A proline in one of the target's loops sits amid the site, with a helix on one side and a strand on the other. The target is an SRPBCC domain-containing protein from Bacillales, possibly a single domain of it, and the binder is a nanobody. All structures and outcomes here are computed, with each effect judged from a predicted interface rather than measured.

Target: MLVPDIKHHVTLHAPIQQVWETVATSAGLVSWLMPNTFVQELGARFTMQSSPRGNWDGTIECEVVKLEAPNLLAFTWEGGGLTNLLVTIELTEQDGKTDVSLVHSGWTESTKAIRDMLDHGWVHHCFPRLAAQVEAS

Starting nanobody: QVQLQESGGGLVQPGGSLRLSCAASGSISSDYFMGWYRQAPGKQREPVAISFPDGGTTYAEPVKGRFTISRDNAQNKVYLQMNSLKPEDTAVYYCWLLELDRWSLSWGQGTQVTVSS

Here is the predicted structure of the unmutated complex.
Amino acid sequence: MLVPDIKHHVTLHAPIQQVWETVATSAGLVSWLMPNTFVQELGARFTMQSSPRGNWDGTIECEVVKLEAPNLLAFTWEGGGLTNLLVTIELTEQDGKTDVSLVHSGWTESTKAIRDMLDHGWVHHCFPRLAAQVEAS
Amino acid sequence: QVQLQESGGGLVQPGGSLRLSCAASGSISSDYFMGWYRQAPGKQREPVAISFPDGGTTYAEPVKGRFTISRDNAQNKVYLQMNSLKPEDTAVYYCWLLELDRWSLSWGQGTQVTVSS
Repeated sequence: MLVPDIKHHVTLHAPIQQVWETVATSAGLVSWLMPNTFVQELGARFTMQSSPRGNWDGTIECEVVKLEAPNLLAFTWEGGGLTNLLVTIELTEQDGKTDVSLVHSGWTESTKAIRDMLDHGWVHHCFPRLAAQVEAS
Repeated sequence: QVQLQESGGGLVQPGGSLRLSCAASGSISSDYFMGWYRQAPGKQREPVAISFPDGGTTYAEPVKGRFTISRDNAQNKVYLQMNSLKPEDTAVYYCWLLELDRWSLSWGQGTQVTVSS
């Protein structure tokens, strides 16, 4: 019954502070992930907004559970039939570039189809948008 | 290319009201989010309110119950009604628009709101 985490690693050609401002602020997150009410504060609750689907209004309820600027952000992810999910983003800097590690965990057999759709979205939509945002200057 | 123009900012006393407007022009896709951010001096730009393509809305906690976002899809305008204003609402308010088909994010130039006696 074990379903693997979504795990991705990318290297961005930007300094860690620039990447942090893009992944851990509301204005940054809207540029590559989703419209949101994010607050950079441990324990803060916020929402992200995706497209409505069926009886779900598209709202993802989140809580910041780890925050160590500029290296670590983790938040919970609940909505659209999904519960007990966690997104963990870790940044490390080497030679003026930033290594980004993303883990989206908590998947089960019943959520595997959604997991696979979100994995595709991370790789083909979100990470390209993030790279374009931080590397454009 | 989408261009945004805010209006309606100004000076108001605590407890007062203001209504901000934002007009979007240019070649705009059919599905988009619009909303408001604000930025006080020395602080990060923070969310205020979001208007969804389907008519839904959401608000940041500090403004819930006091601010109302509304939208005129025929004119591609969004409004922010701000009631019971407090000094901590003092900021530059930025309109934004996100086109979903190509994930194109546009920002307005900002309009100053100052809440002071």

Numbering is sequential along each chain, not by an antibody scheme. The proline is the target's Pro35. Each candidate changes nanobody residues in the baseline, the best design so far, which at first is the starting sequence.

## Candidate 1

In CDR3, Leu98 rests on the target's Pro35, and Leu105 on its helical Val30 and Ser31. What does L98R/L105M do?

Result: It scores far below the baseline, and no reliable binding pose emerges. Arginine's charge may suit the nonpolar proline ring poorly, though methionine could share the blame.

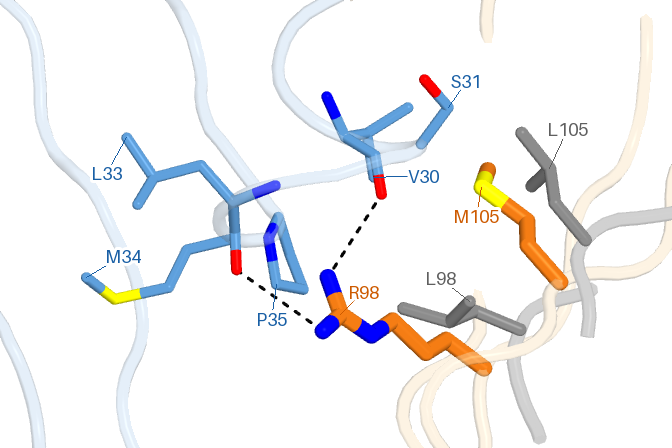
L98R/L105M near the target's Val30, Ser31 and Pro35, with old side chains gray, new ones orange and target residues blue. Only one of the repeated predictions is pictured each time, with dashes for its possible hydrogen bonds; the text goes by what most predictions agree on, which may be fewer bonds.

## Candidate 2

Tyr59 in CDR2 grazes the target's Thr37, while Leu105 covers its Val30 and Ser31. How does Y59S/L105I compare?

Result: Computed binding goes down. Ser59 makes no lasting contact, and Ile105 keeps Val30 but loses Ser31. Isoleucine branches closer to the backbone and may fit the helix less well.

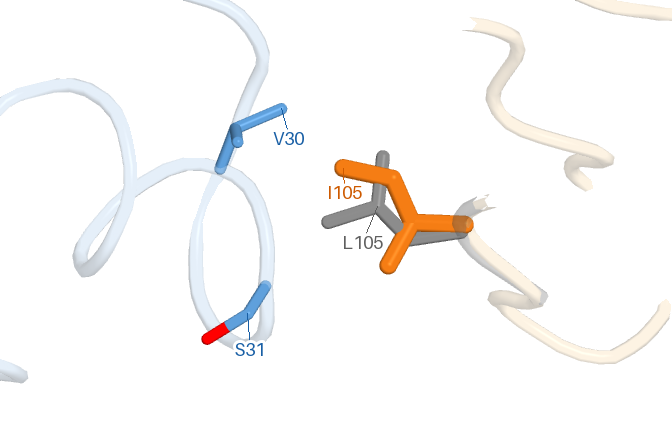
L105I beside the target's Val30 and Ser31.

## Candidate 3

Phe33 in CDR1 lies against the target's Pro35 and Gln49, and Thr58 in CDR2 brushes its Thr37 and Thr47. What follows from F33V/T58H?

Result: It is predicted to bind much more weakly. His58 hydrogen-bonds to Gln49 and the nanobody's Phe52 reaches Pro35, but Val33 has no stable contact. The nanobody's Trp103 also loses the target's Leu33, and Leu105 loses Val30. Valine is probably too short to replace the ring.

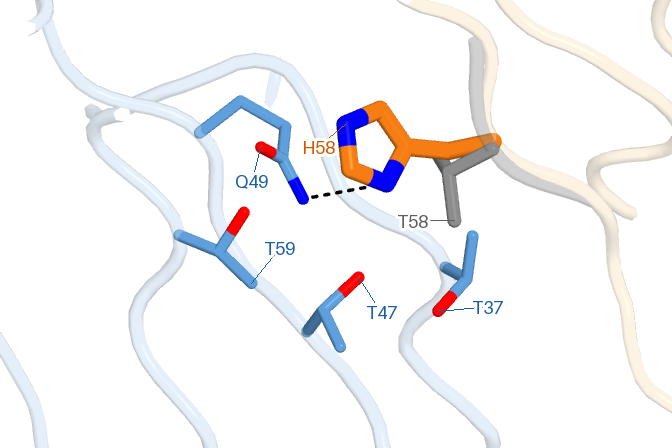
T58H with the target's Thr37, Thr47, Gln49 and Thr59.

## Candidate 4

Trp96 in CDR3 touches the target's Val30 and Pro35, and Leu98 also meets Pro35. Does W96M/L98M help or hurt?

Result: It is expected to hurt badly, and the nanobody's placement becomes uncertain. Both positions stay hydrophobic, so shape may matter: flexible methionine lacks tryptophan's broad, flat face.

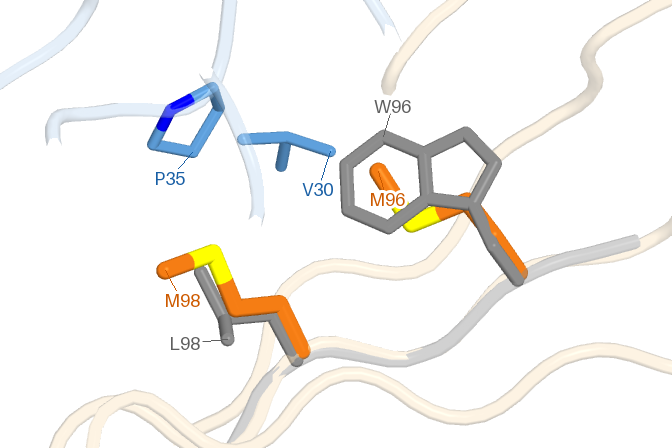
W96M/L98M overlaid on the baseline's pose, near the target's Val30 and Pro35.

## Candidate 5

Trp103 in CDR3 hydrogen-bonds to the target's backbone at Val30 and Ser31 and nestles against its Leu33, Met34, Pro35 and Arg129. With Leu98 on Pro35 also changing, how does L98M/W103D fare?

Result: Computed binding falls sharply. Met98 touches Val30 and Pro35, but the nanobody's Trp96 loses Val30, and Asp103 only skims Arg129. A small acid probably cannot replace tryptophan's bulk and hydrogen bonding, even beside a positive charge.

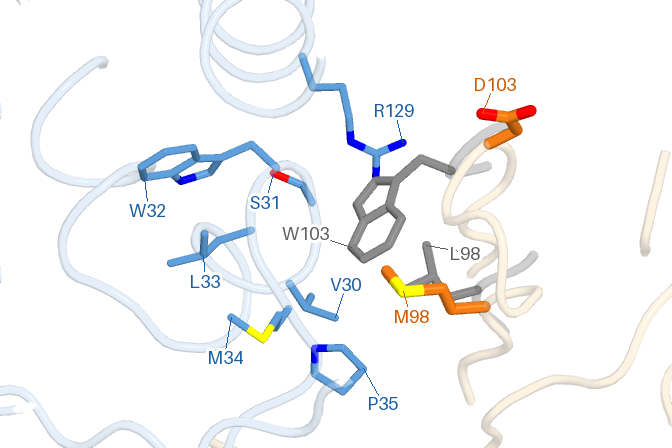
L98M/W103D by the target's Val30 through Pro35 and Arg129.

## Candidate 6

In CDR2, Phe52 leans on the target's strand residue Gln49, and Tyr59 lightly touches its Thr37. Where does F52R/Y59G land?

Result: It scores above the baseline and replaces it. Arg52 keeps Gln49 and forms a salt bridge with the target's Asp57, while Gly59 has no persistent contact. The charge pair is a plausible reason, but the changes are not tested separately.

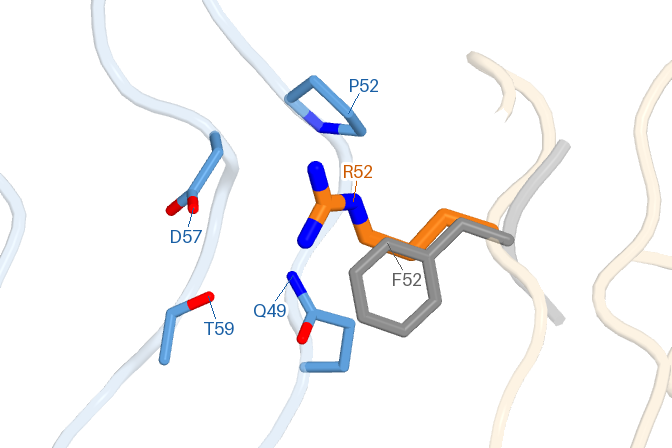
F52R with the target's Gln49, Pro52 and Asp57.

## Candidate 7

In the new baseline, Phe33 meets the target's Pro35 and Gln49, and Trp96 meets Pro35. What is the effect of F33Q/W96H?

Result: Much weaker binding is predicted, without a dependable pose. Proline packs well against aromatic faces, and these smaller, more polar side chains likely cover it poorly.

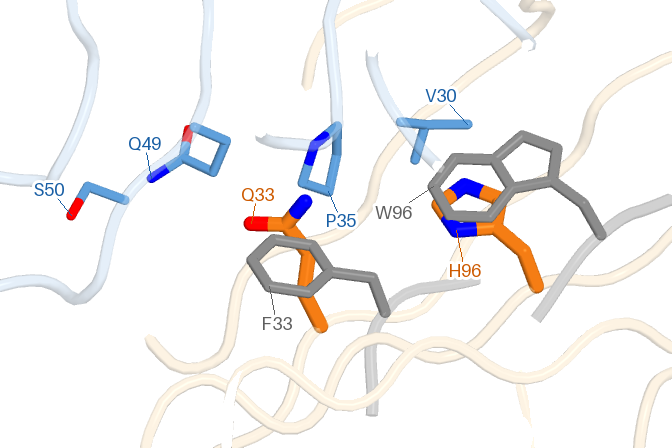
F33Q/W96H around the target's Val30, Pro35 and Gln49.

## Candidate 8

Arg52 touches the target's Gln49 and pairs with its Asp57, whereas Glu99 in CDR3 has no regular partner. How does R52F/E99D do?

Result: It scores well below the baseline. Phe52 keeps Gln49 without the salt bridge, and Asp99 stays unengaged. The nanobody's Trp103 loses Pro35 and its hydrogen bond to Val30. The missing bridge may matter in this setting, or Asp99 may unsettle CDR3.

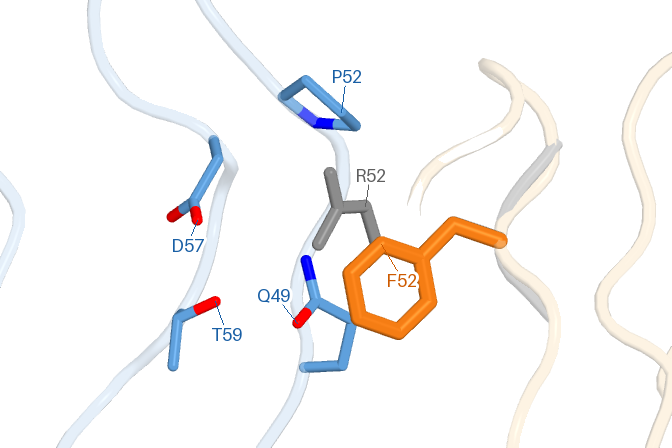
R52F near the target's Gln49, Pro52 and Asp57.

## Candidate 9

Ile50 in CDR2 sits against the target's Pro35 and Asn36, and Phe33 against its Pro35 and Gln49. What happens with F33N/I50Y?

Result: Computed binding drops steeply, leaving no trustworthy pose. Asparagine removes a nonpolar ring, and tyrosine may be too bulky for isoleucine's place.

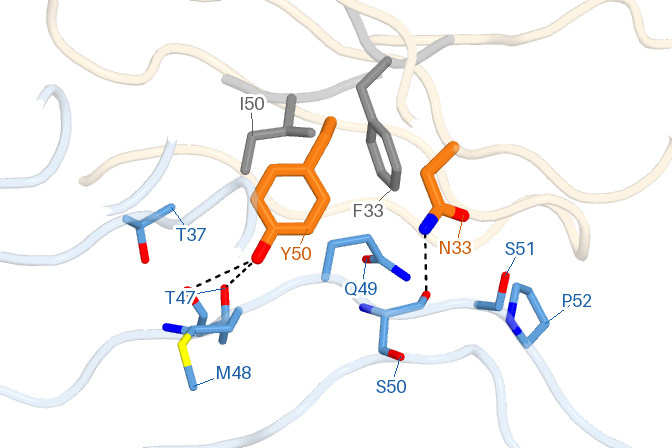
F33N/I50Y near the target's Thr37 and Thr47 through Pro52.

## Candidate 10

Thr58 hydrogen-bonds to the target's Gln49 in this baseline, and Phe33 contacts both Gln49 and Pro35. Which way does F33T/T58W move the prediction?

Result: The pair is expected to hurt greatly, and the pose is unresolved. Threonine probably covers too little of Pro35, while Trp58 gives up a hydroxyl and may crowd the strand.

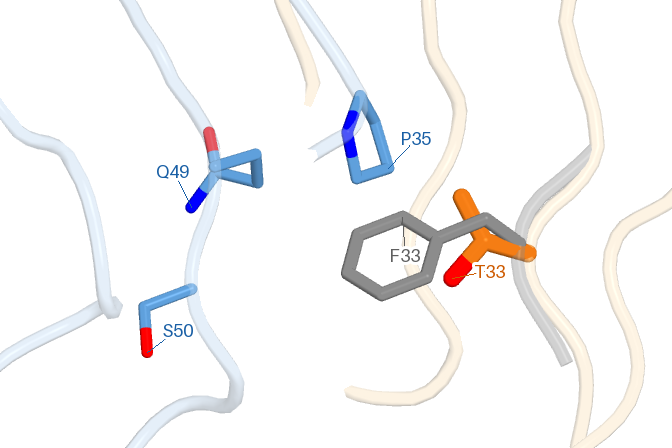
F33T overlaid on the baseline's pose, beside the target's Pro35, Gln49 and Ser50.

## Candidate 11

Ile50 adjoins the target's Pro35 and Asn36. Trp103 binds its backbone at Val30 and Ser31 and touches Leu33 through Pro35 and Arg129. How does I50T/W103L perform?

Result: It scores far lower, with no convincing arrangement of the chains. Leucine's side chain cannot donate a hydrogen bond, and threonine offers less nonpolar surface, so either could be responsible.

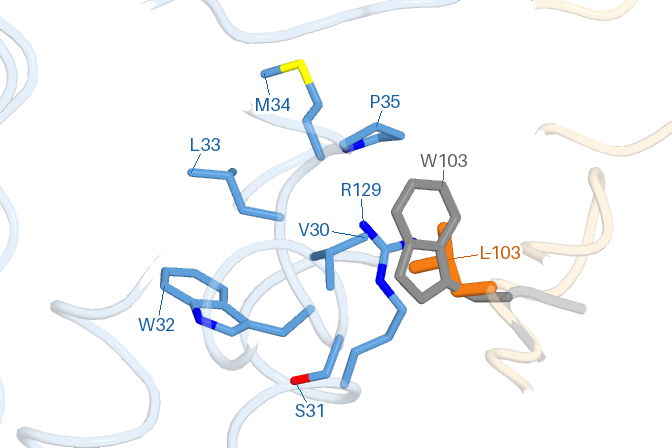
W103L overlaid on the baseline's pose, by the target's Val30 through Pro35 and Arg129.

## Candidate 12

Arg52 contacts the target's Gln49 and Asp57, and Asp54 in CDR2 just reaches its loop residue Pro52. What does R52F/D54I bring?

Result: It is predicted to bind more tightly and becomes the baseline. Phe52 retains Gln49 without the salt bridge, and Ile54 settles against Pro52. Since R52F also appears in candidate 8, its partner change seems decisive. A nonpolar side chain likely suits proline better than an acid does, making the bridge dispensable.

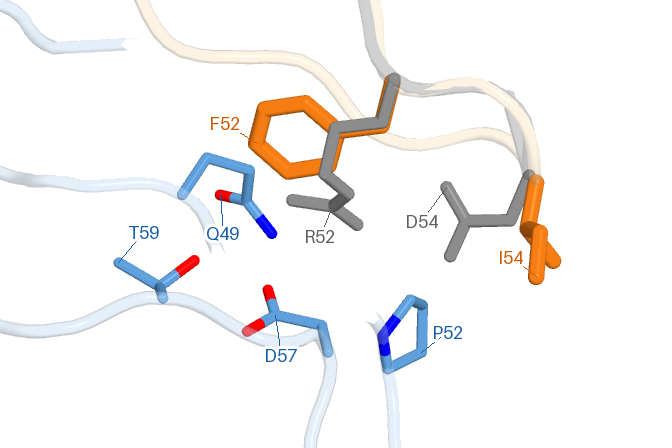
R52F/D54I with the target's Gln49, Pro52 and Asp57.

## Candidate 13

Ile54 now rests on the target's Pro52, and Phe33 on its Pro35 and Gln49. How does F33L/I54W compare?

Result: Computed binding goes down a long way. Trp54 spreads over Gln49, Ser51 and Pro52, but the nanobody's Leu33 keeps only Pro35. Elsewhere, Ile50 loses the target's Asn36, Trp96 its Pro35 and Trp103 its Leu33. A bulkier edge or a smaller center may shift the whole fit.

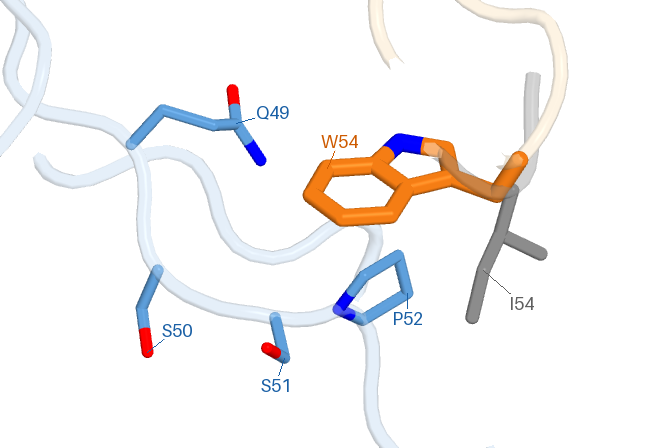
I54W against the target's Gln49 through Pro52.

## Candidate 14

Ile50 still contacts the target's Pro35 and Asn36, and Trp103 its Val30, Ser31, Leu33 through Pro35 and Arg129. What comes of I50R/W103Y?

Result: It is predicted to bind far more weakly and finds no settled pose. Tyrosine is aromatic but places its hydrogen-bond donor differently, and arginine may force a charge into a nonpolar spot.

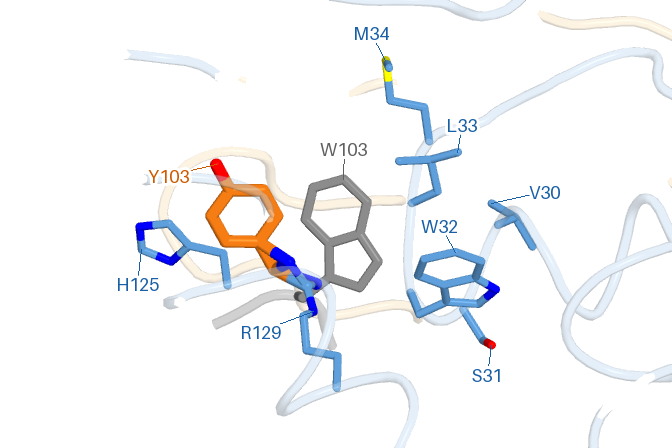
W103Y near the target's Val30 through Met34, His125 and Arg129.

## Candidate 15

Phe52 lies on the target's Gln49, and Leu105 in this baseline on its Ser31. Does F52V/L105S help or hurt?

Result: It is expected to hurt severely, and the binding position is unclear. Both side chains shrink, probably leaving gaps at the strand and the helix.

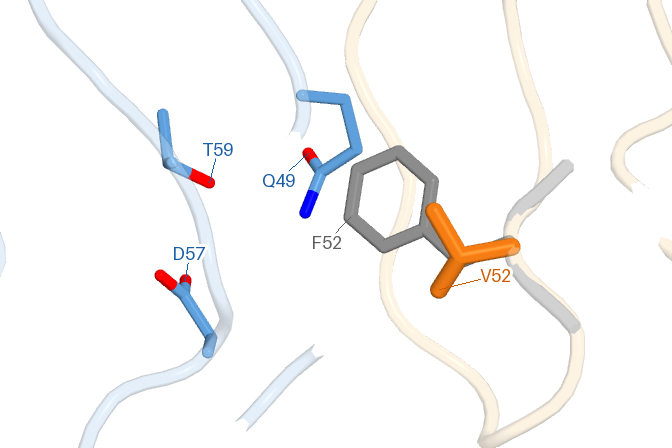
F52V near the target's Gln49, Asp57 and Thr59.

## What the predictions favor

The best design is candidate 12, which scores far above the start and has a confidently predicted interface. It carries D54I/Y59G, with position 52 back to phenylalanine.

Final nanobody: QVQLQESGGGLVQPGGSLRLSCAASGSISSDYFMGWYRQAPGKQREPVAISFPIGGTTGAEPVKGRFTISRDNAQNKVYLQMNSLKPEDTAVYYCWLLELDRWSLSWGQGTQVTVSS

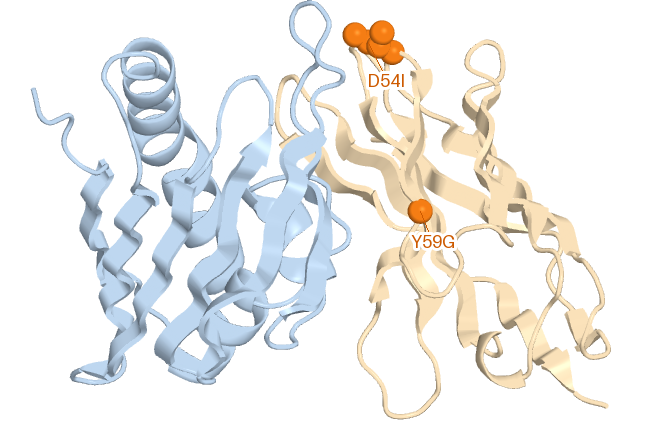
The final complex, with the target pale blue, the nanobody pale orange and the side chains from D54I/Y59G as orange spheres.

The predictions favor nonpolar cover around the target's Pro35, supplied by the nanobody's Phe33, Ile50, Trp96 and Leu98. Trp103 adds a large ring that also hydrogen-bonds to the target's helix backbone, with Leu105 alongside. Every candidate altering these positions scores lower, although paired changes blur the individual costs. Framework residues Tyr37, Pro47 and Trp107, never varied, contact the target's Ser26, Ala27 and Thr37 between them, with Tyr37 hydrogen-bonding to Ser26.

In CDR2, the favored arrangement is phenylalanine at 52 against the target's Gln49 and a medium-sized hydrophobic residue at 54 against its Pro52. Arginine at 52, paired with the target's Asp57, is an alternative seen with Asp54. Position 59 appears to need no side chain.

The predictions argue against shrinking the aromatic residues, placing charged or polar groups around Pro35, and gaining contacts at the edge while losing them at the center.